Biochemist: A lone tryptophan sits near the C-terminus of our target, citrate lyase acyl carrier protein from Bacillota.

The target reads: MEIINQSTSGTLESSDIQIILGPNKQGIDIDIRSSVQKQFGEHIDMLIRKILSDKMIEHAKVLVVDNGALDCTIRARMETAIYRSIEGNQRVEWGVIK

The starting minibinder reads: QSEEEEIYERLRELAPSMPEHDSSYDAGIDLLIAYAAAGLDEDRIIRLGAEVFDRRDLRAFVESGGPWPTSSERRFAERILEAMA

In silico complex, binder last:
């Protein structure tokens, strides 16, 4: 999967996370601002890297503002941003999981 | 594992937090809208939502006056509610 367009997902509300996802020339760049403890930032970074890896995404820039999102919310918001970033150029087909 | 199974798993992960967090409802509905915009079968996506969401809680979310739902989310959620009927 290739990130083509910049996209956003999520909000700045309590218990939510806002994600801005875009293309990157080389590798994965993640910048996280979390309103909770710094160790949450390291966890969010690891989770986002796993999500990108599971989707076979090798080049992405991710900007994150976290206000205490649960892991399930982080996964949903990341997947939303990913599908918006490939919209119109790559199709997701039923029955295909990498 | 099919894309449908992946979508179902994401929704199941969000469901327990939905009664306490409107952001979980927004995250779930916004994800389904993103899948539909990416070309997945919208009718199948609606049925998945109808299987996972709680009808009473989803209606309360649709009728709330906060920053959610947006107009697009409201229309999509109303289609899910119709499928539950």
């Amino acid at each position: 999967m290739e990130i083509i367009n910049q996209s956003t997902s999520g909000t700045l509300e309590s218990s939510d996370i806002q994600i801005i996802l875009g293309p990157n020339k080389q590798g994965i760049d993640i910048d996280i601002r979390s309103s909770v403890q710094k160790q949450f930032g390291e966890h969010i970074d690891m989770l986002i890297r796993k999500i990108l890896s599971d989707k076979m995404i090798e080049h992405a820039k991710v900007l994150v503002v976290d206000n205490g999102a649960l892991d399930c919310t982080i996964r949903a918001r990341m997947e939303t941003a990913i599908y918006r970033s490939i919209e119109g150029n790559q199709r997701v087909e039923w029955g295909v999981i990498k | 594992q099919s894309e449908e199974e992946e979508i179902y798993e994401r929704l199941r992960e969000l469901a327990p937090s939905m009664p306490e967090h409107d952001s979980s409802y927004d995250a779930g509905i916004d994800l389904l809208i993103a899948y539909a915009a990416a070309g997945l079968d919208e009718d199948r996506i609606i049925r998945l939502g109808a299987e996972v969401f709680d009808r009473r809680d989803l209606r309360a979310f649709v009728e709330s006056g906060g920053p959610w739902p947006t107009s697009s989310e409201r229309r999509f959620a109303e289609r899910i509610l119709e499928a539950m009927a």

Structural biologist: Every structure and outcome here is a computed prediction, with no laboratory measurement behind it. Each variant is compared with the working design, the best so far.

Biochemist: Binder residues D43, in helix 3, and G65, in a loop, make no steady target contact. How does D43R+G65R affect the thermodynamic favourability of binding?

Structural biologist: Predicted favourability drops sharply. No reliable pose emerges, and the original contacts don't explain why.

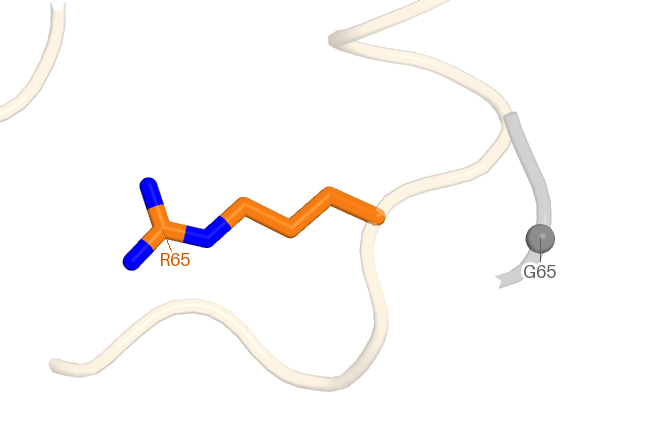
G65R is overlaid on the earlier pose, old side chain gray and new orange, with no target residue (otherwise blue) close enough to draw. Only one of the repeated predictions is pictured each time, with dashes for its possible hydrogen bonds; only those that persist from model to model count as bonds in the text.

Biochemist: In helix 2, L31 rests against target A76, E79 and T80, while A37 is free. Is binding diminished in L31H+A37V?

Structural biologist: Yes, greatly, in the prediction, with no dependable pose. Polar histidine may suit leucine's niche poorly, though valine could contribute.

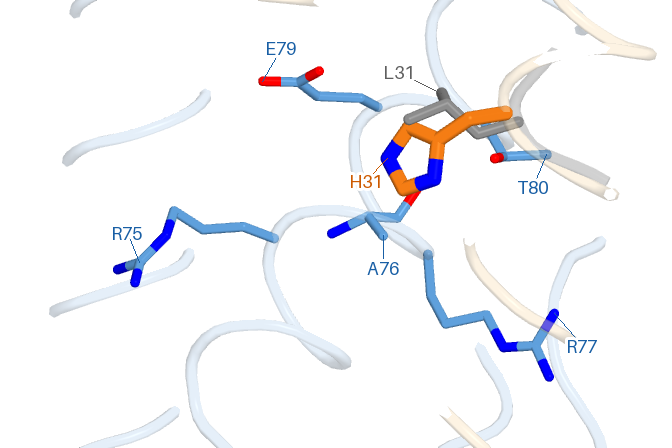
L31H is overlaid on the earlier pose beside target A76, E79 and T80.

Biochemist: In L14N+A37Y+R44F+I45F, only L14, in helix 1, starts with steady contacts, against target C72 and A76. Is the effect on affinity positive, negative or null?

Structural biologist: Strongly negative, as modelled. The binder's placement becomes uncertain, perhaps through losing a hydrophobic contact or accommodating three aromatic rings.

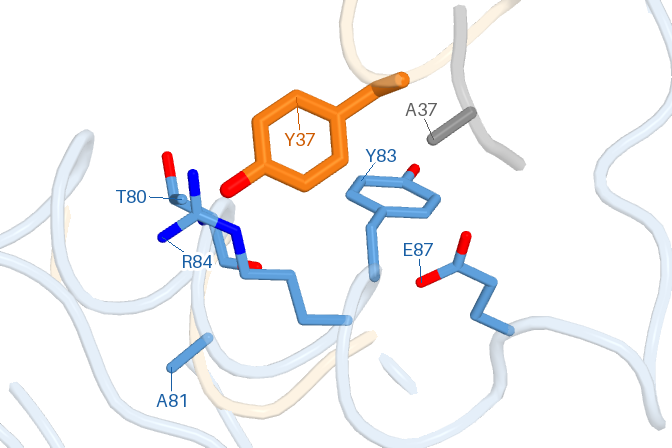
A37Y is overlaid on the earlier pose near target Y83, R84 and E87.

Biochemist: Binder R10 forms a salt bridge with target E79, near target R75. Would R10Q+L14M tighten or loosen the grip?

Structural biologist: It is expected to loosen it considerably. Glutamine only grazes E79, and methionine keeps A76 but loses C72. Losing the charge pair plausibly outweighs packing gained elsewhere.

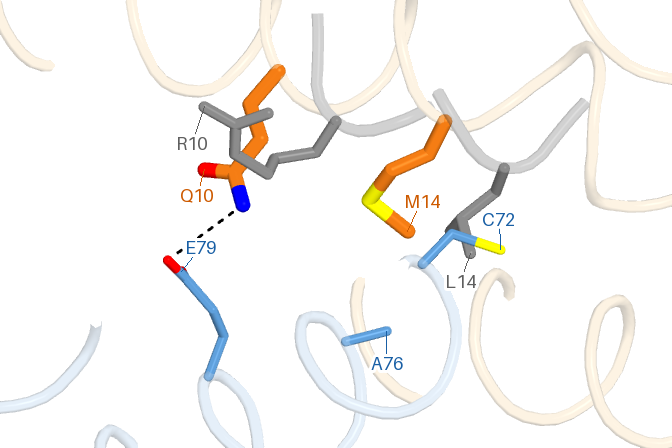
R10Q+L14M appears with target C72, A76 and E79, the old binder overlaid on the new pose.

Biochemist: Binder S17 brushes target L70 and C72; D26 pairs with target R77 but lies near target D16. Any binding penalty from S17H+D26S?

Structural biologist: None; the prediction is a bonus, and this becomes the working design. Histidine settles against L70 and C72, while serine hydrogen-bonds to R77. Fuller packing, relief of repulsion from D16, or both could explain it.

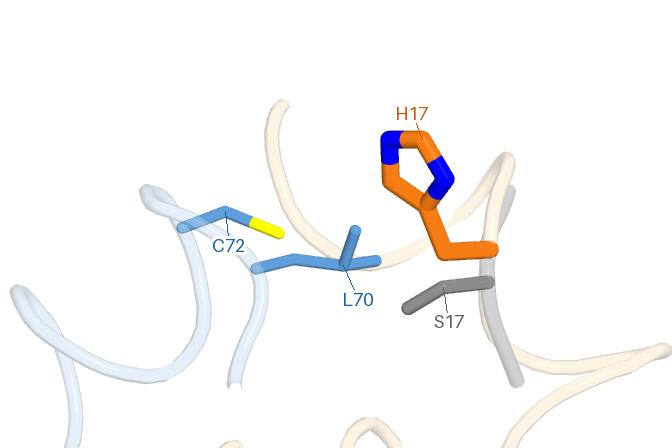
S17H is shown with target L70 and C72.

Biochemist: Binder A27 lies against target R77, and A37 skims target R91. What does A27V+A37R do to the favourability of binding?

Structural biologist: It goes down in the model. Valine keeps R77 and arginine reaches target E87, but binder S23 and S26 lose their hydrogen bonds. Branched valine may crowd that end of helix 2.

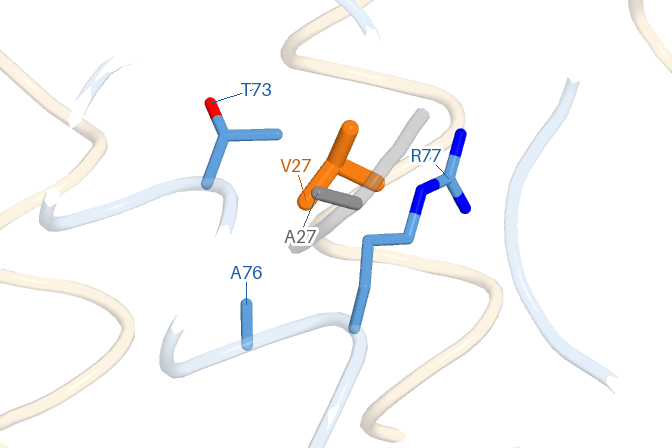
A27V is shown with target T73, A76 and R77.

Biochemist: Binder E13 pairs with target R75, while E4 and D41 lack steady contacts. Does E4Q+E13K+A27P+D41E diminish binding?

Structural biologist: Yes, predicted binding is much diminished, and the pose is unresolved. Lysine would face a like charge and proline could distort helix 2, but their effects aren't separated.

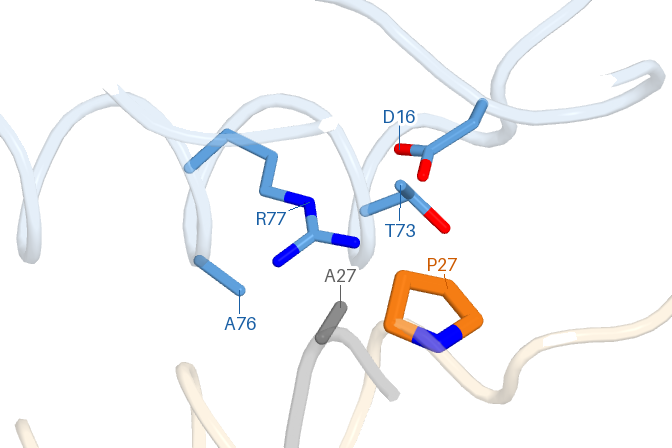
A27P is shown with target D16, T73, A76 and R77.

Biochemist: Binder E6 pairs with target K55, and S23 hydrogen-bonds to target S15's backbone while touching D16. Is E6F+E13Y+S23E+A37M positive, negative or null for affinity?

Structural biologist: Heavily negative by prediction, without a trustworthy pose. Likely liabilities are removing the acidic partners of K55 and R75 and placing an acid beside D16.

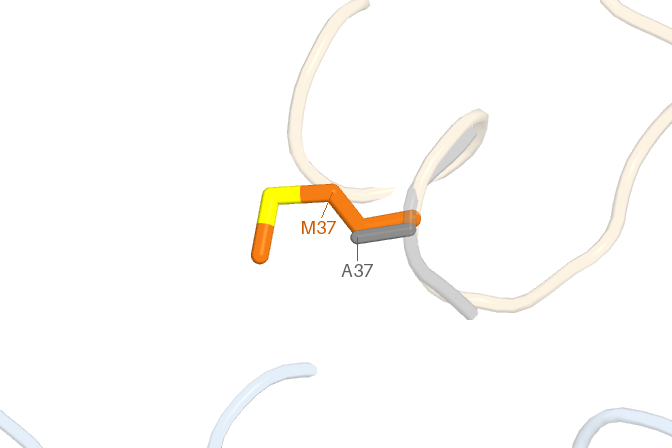
A37M is overlaid on the earlier pose, with no target residue close enough to draw.

Biochemist: Back to binder L31, against target A76, E79 and T80, and A37, skimming R91. Does L31A+A37V tighten the grip or loosen it?

Structural biologist: It loosens the modelled grip substantially. Valine reaches target R91, V92 and the tryptophan, W94, but alanine scarcely meets T80. Both this and the histidine variant suggest leucine fits best, although both also carry A37V.

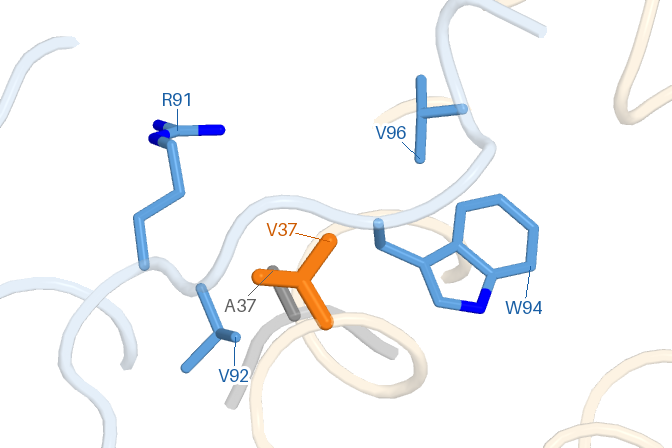
A37V is shown with target R91, V92, W94 and V96.

Biochemist: The binder's loop residue W68 covers target T11, E13 and D16, and A27 still touches R77. Is there a penalty for A27W+W68H?

Structural biologist: Yes, a large predicted penalty, and no credible pose. Tryptophan probably overfills alanine's space, while histidine offers less surface at position 68.

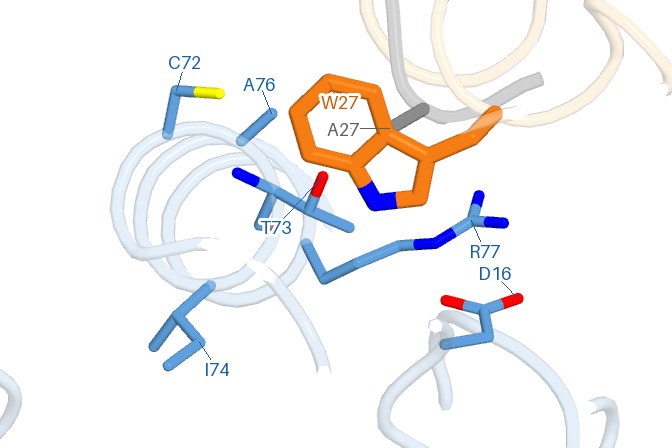
A27W is overlaid on the earlier pose among target D16, T73, A76 and R77.

Biochemist: Neither G39 nor D41, in the loop after helix 2, steadily contacts the target. How does favourability respond to G39P+D41S?

Structural biologist: Computed favourability falls. Proline grazes target Y83 and N89, serine stays free, and binder A38 gains Y83. Those contacts don't explain the decline; the turn may need glycine's flexibility.

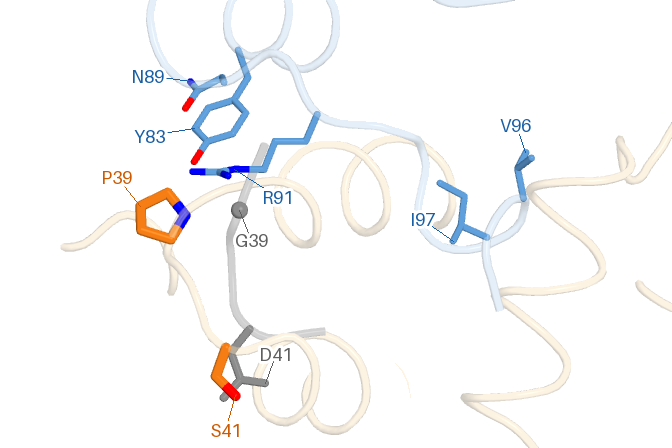
G39P+D41S is shown with target Y83, N89 and R91.

Biochemist: E13V+S23R replaces the partners of target R75 and of S15 and D16. Is binding diminished?

Structural biologist: Yes, the model has it diminished, and the pose shifts. Valine touches target C72, and arginine hydrogen-bonds to target S14's backbone alongside S15 and D16. The salt bridges to R75 and K55 both disappear, which may be the cost.

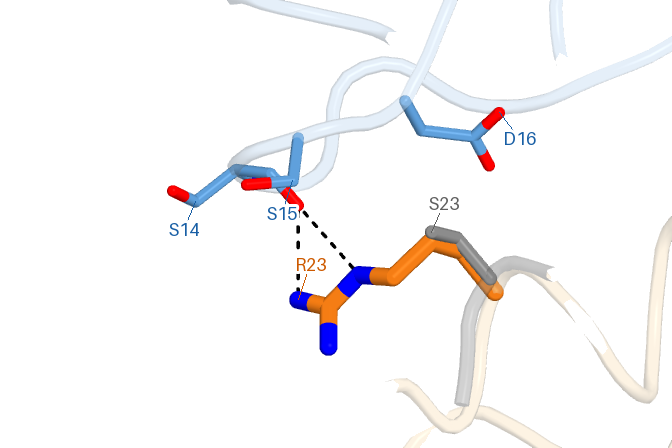
S23R is shown with target S14, S15 and D16.

Biochemist: E3R+E20P+E42P+D43R replaces four acids, none in steady contact with the target. Positive, negative or null?

Structural biologist: Positive for predicted affinity, giving a new working design. The pose shifts: R3 meets target Y83, P20 stays free, and in helix 3, P42 nestles against V92, W94 and I97 while R43 touches K98. Binder S24 and A37 gain hydrogen bonds to target T73 and Q90's backbone.

Proline suits a helix start and may complement that hydrophobic patch, though no substitution is isolated. D43R also appeared in the first variant, so its context evidently matters.

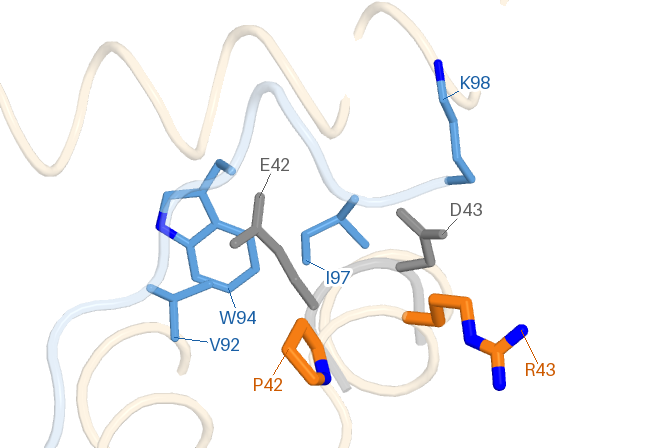
E42P+D43R is shown with target V92, W94, I97 and K98.

Biochemist: Binder F76, in helix 5, now leans on target W94, and E13 still pairs with target R75. Would E13M+F76I tighten or loosen things?

Structural biologist: Loosen them markedly, the model suggests. Isoleucine keeps W94, but methionine finds no steady partner, and binder R3 and E6 lose target Y83. Every replacement of binder E13 has accompanied a decline, suggesting its charge matters, though none was tried alone.

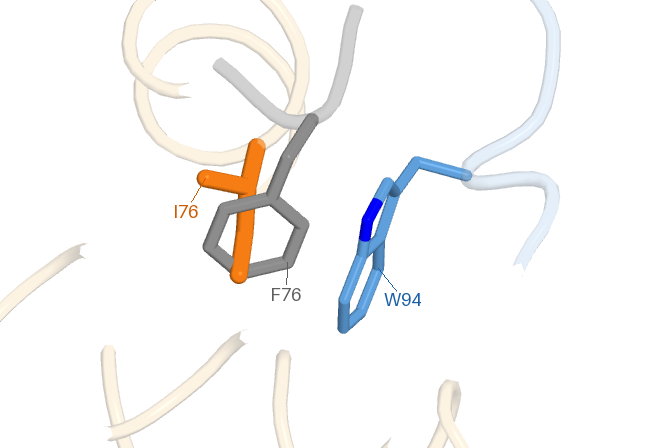
F76I is shown with target W94.

Biochemist: Binder P19 is a loop residue without steady contacts, and the binder's own R75 sits near target R91. Any penalty from P19R+R75S?

Structural biologist: None; it's a computed bonus, and the working design takes both substitutions. R19 stays free and serine brushes target W94, while binder L31 loses A76 and T80. Removing repulsion between the two arginines is a plausible explanation.

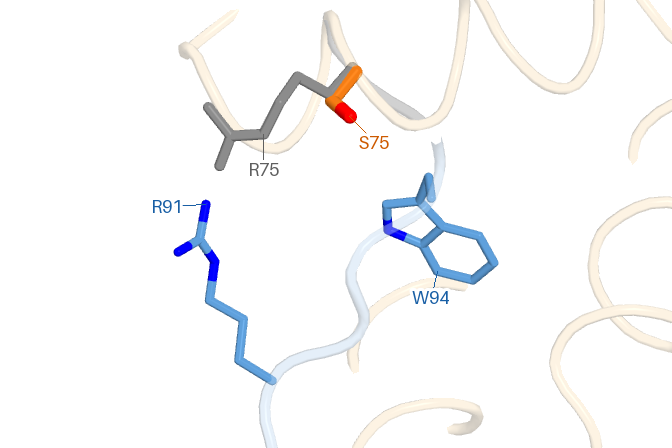
R75S is shown with target R91 and W94.

Biochemist: Binder I33 just reaches target W94, while I46 sits against W94 and I97. What happens to favourability with I33F+I46E?

Structural biologist: It falls steeply in the prediction. Phenylalanine meets W94, but glutamate makes no steady contact, and binder A37's backbone bond to Q90 is lost. A charge probably suits this hydrophobic patch badly.

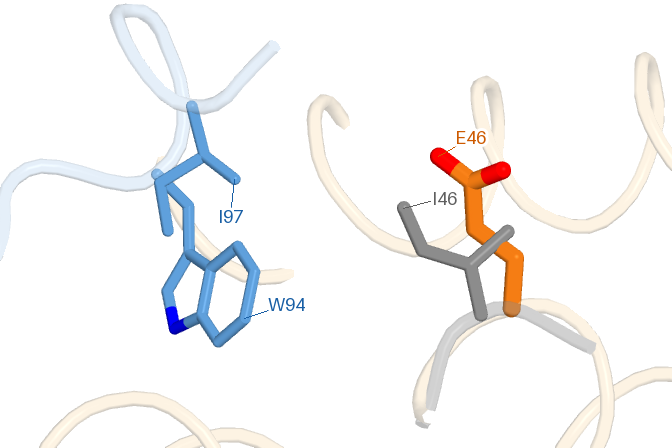
I46E is shown with target W94 and I97.

Biochemist: Binder R3 touches target Y83, L31 touches E79, I33 skims W94, and R43 touches K98. Is binding diminished by R3Q+L31E+I33L+R43M?

Structural biologist: Yes, severely, as predicted, leaving no convincing pose. Glutamate beside target E79 is a likely offender, consistent with the poor showing of other variants lacking L31, but the other substitutions could contribute.

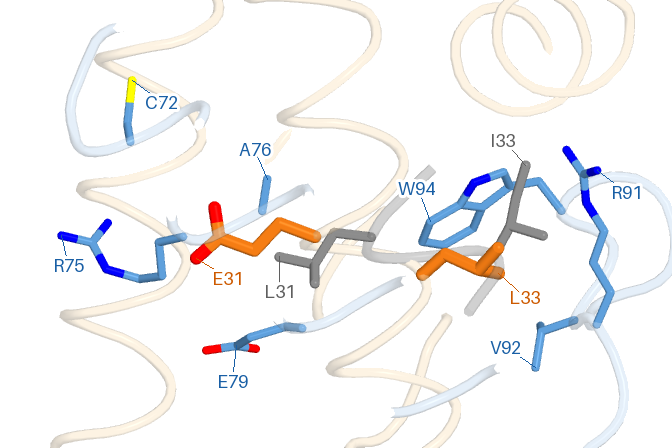
L31E+I33L is shown with target A76, E79, V92 and W94.

Biochemist: Which design comes out best overall?

Structural biologist: The one carrying E3R+S17H+P19R+E20P+D26S+E42P+D43R+R75S. It is predicted to be far better than the start, with a confidently modelled interface.

Its sequence is: QSREEEIYERLRELAPHMRPHDSSYSAGIDLLIAYAAAGLDPRRIIRLGAEVFDRRDLRAFVESGGPWPTSSERSFAERILEAMA

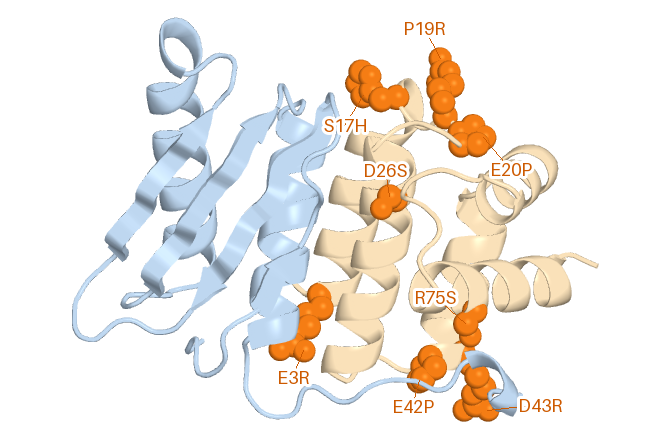
The final complex shows the target in pale blue and the binder in pale orange, with side chains that differ from the start as orange spheres.

Biochemist: So what does this target want from a binder?

Structural biologist: The predictions favor complementary charges along the target's helices: binder E6 for K55, R10 for E79, E13 for R75, and D30 for R77. Beside these, they favor leucines at binder positions 14 and 31, histidine at 17 against target L70, and Y35 against E79 and Y83. Helix 2 does best with small residues: serines at 23 and 26 for hydrogen bonds, and alanines at 27 and 37.

Target W94 and its neighbours draw hydrophobic packing from binder P42, I45, I46 and F76, while binder W68 covers target T11 and E13.

The predictions disfavor acids at binder positions 31 and 46, bulk at 27 and 37, broken salt bridges, and like charges facing target D16 or R91. Since substitutions always came in groups, each preference remains an inference.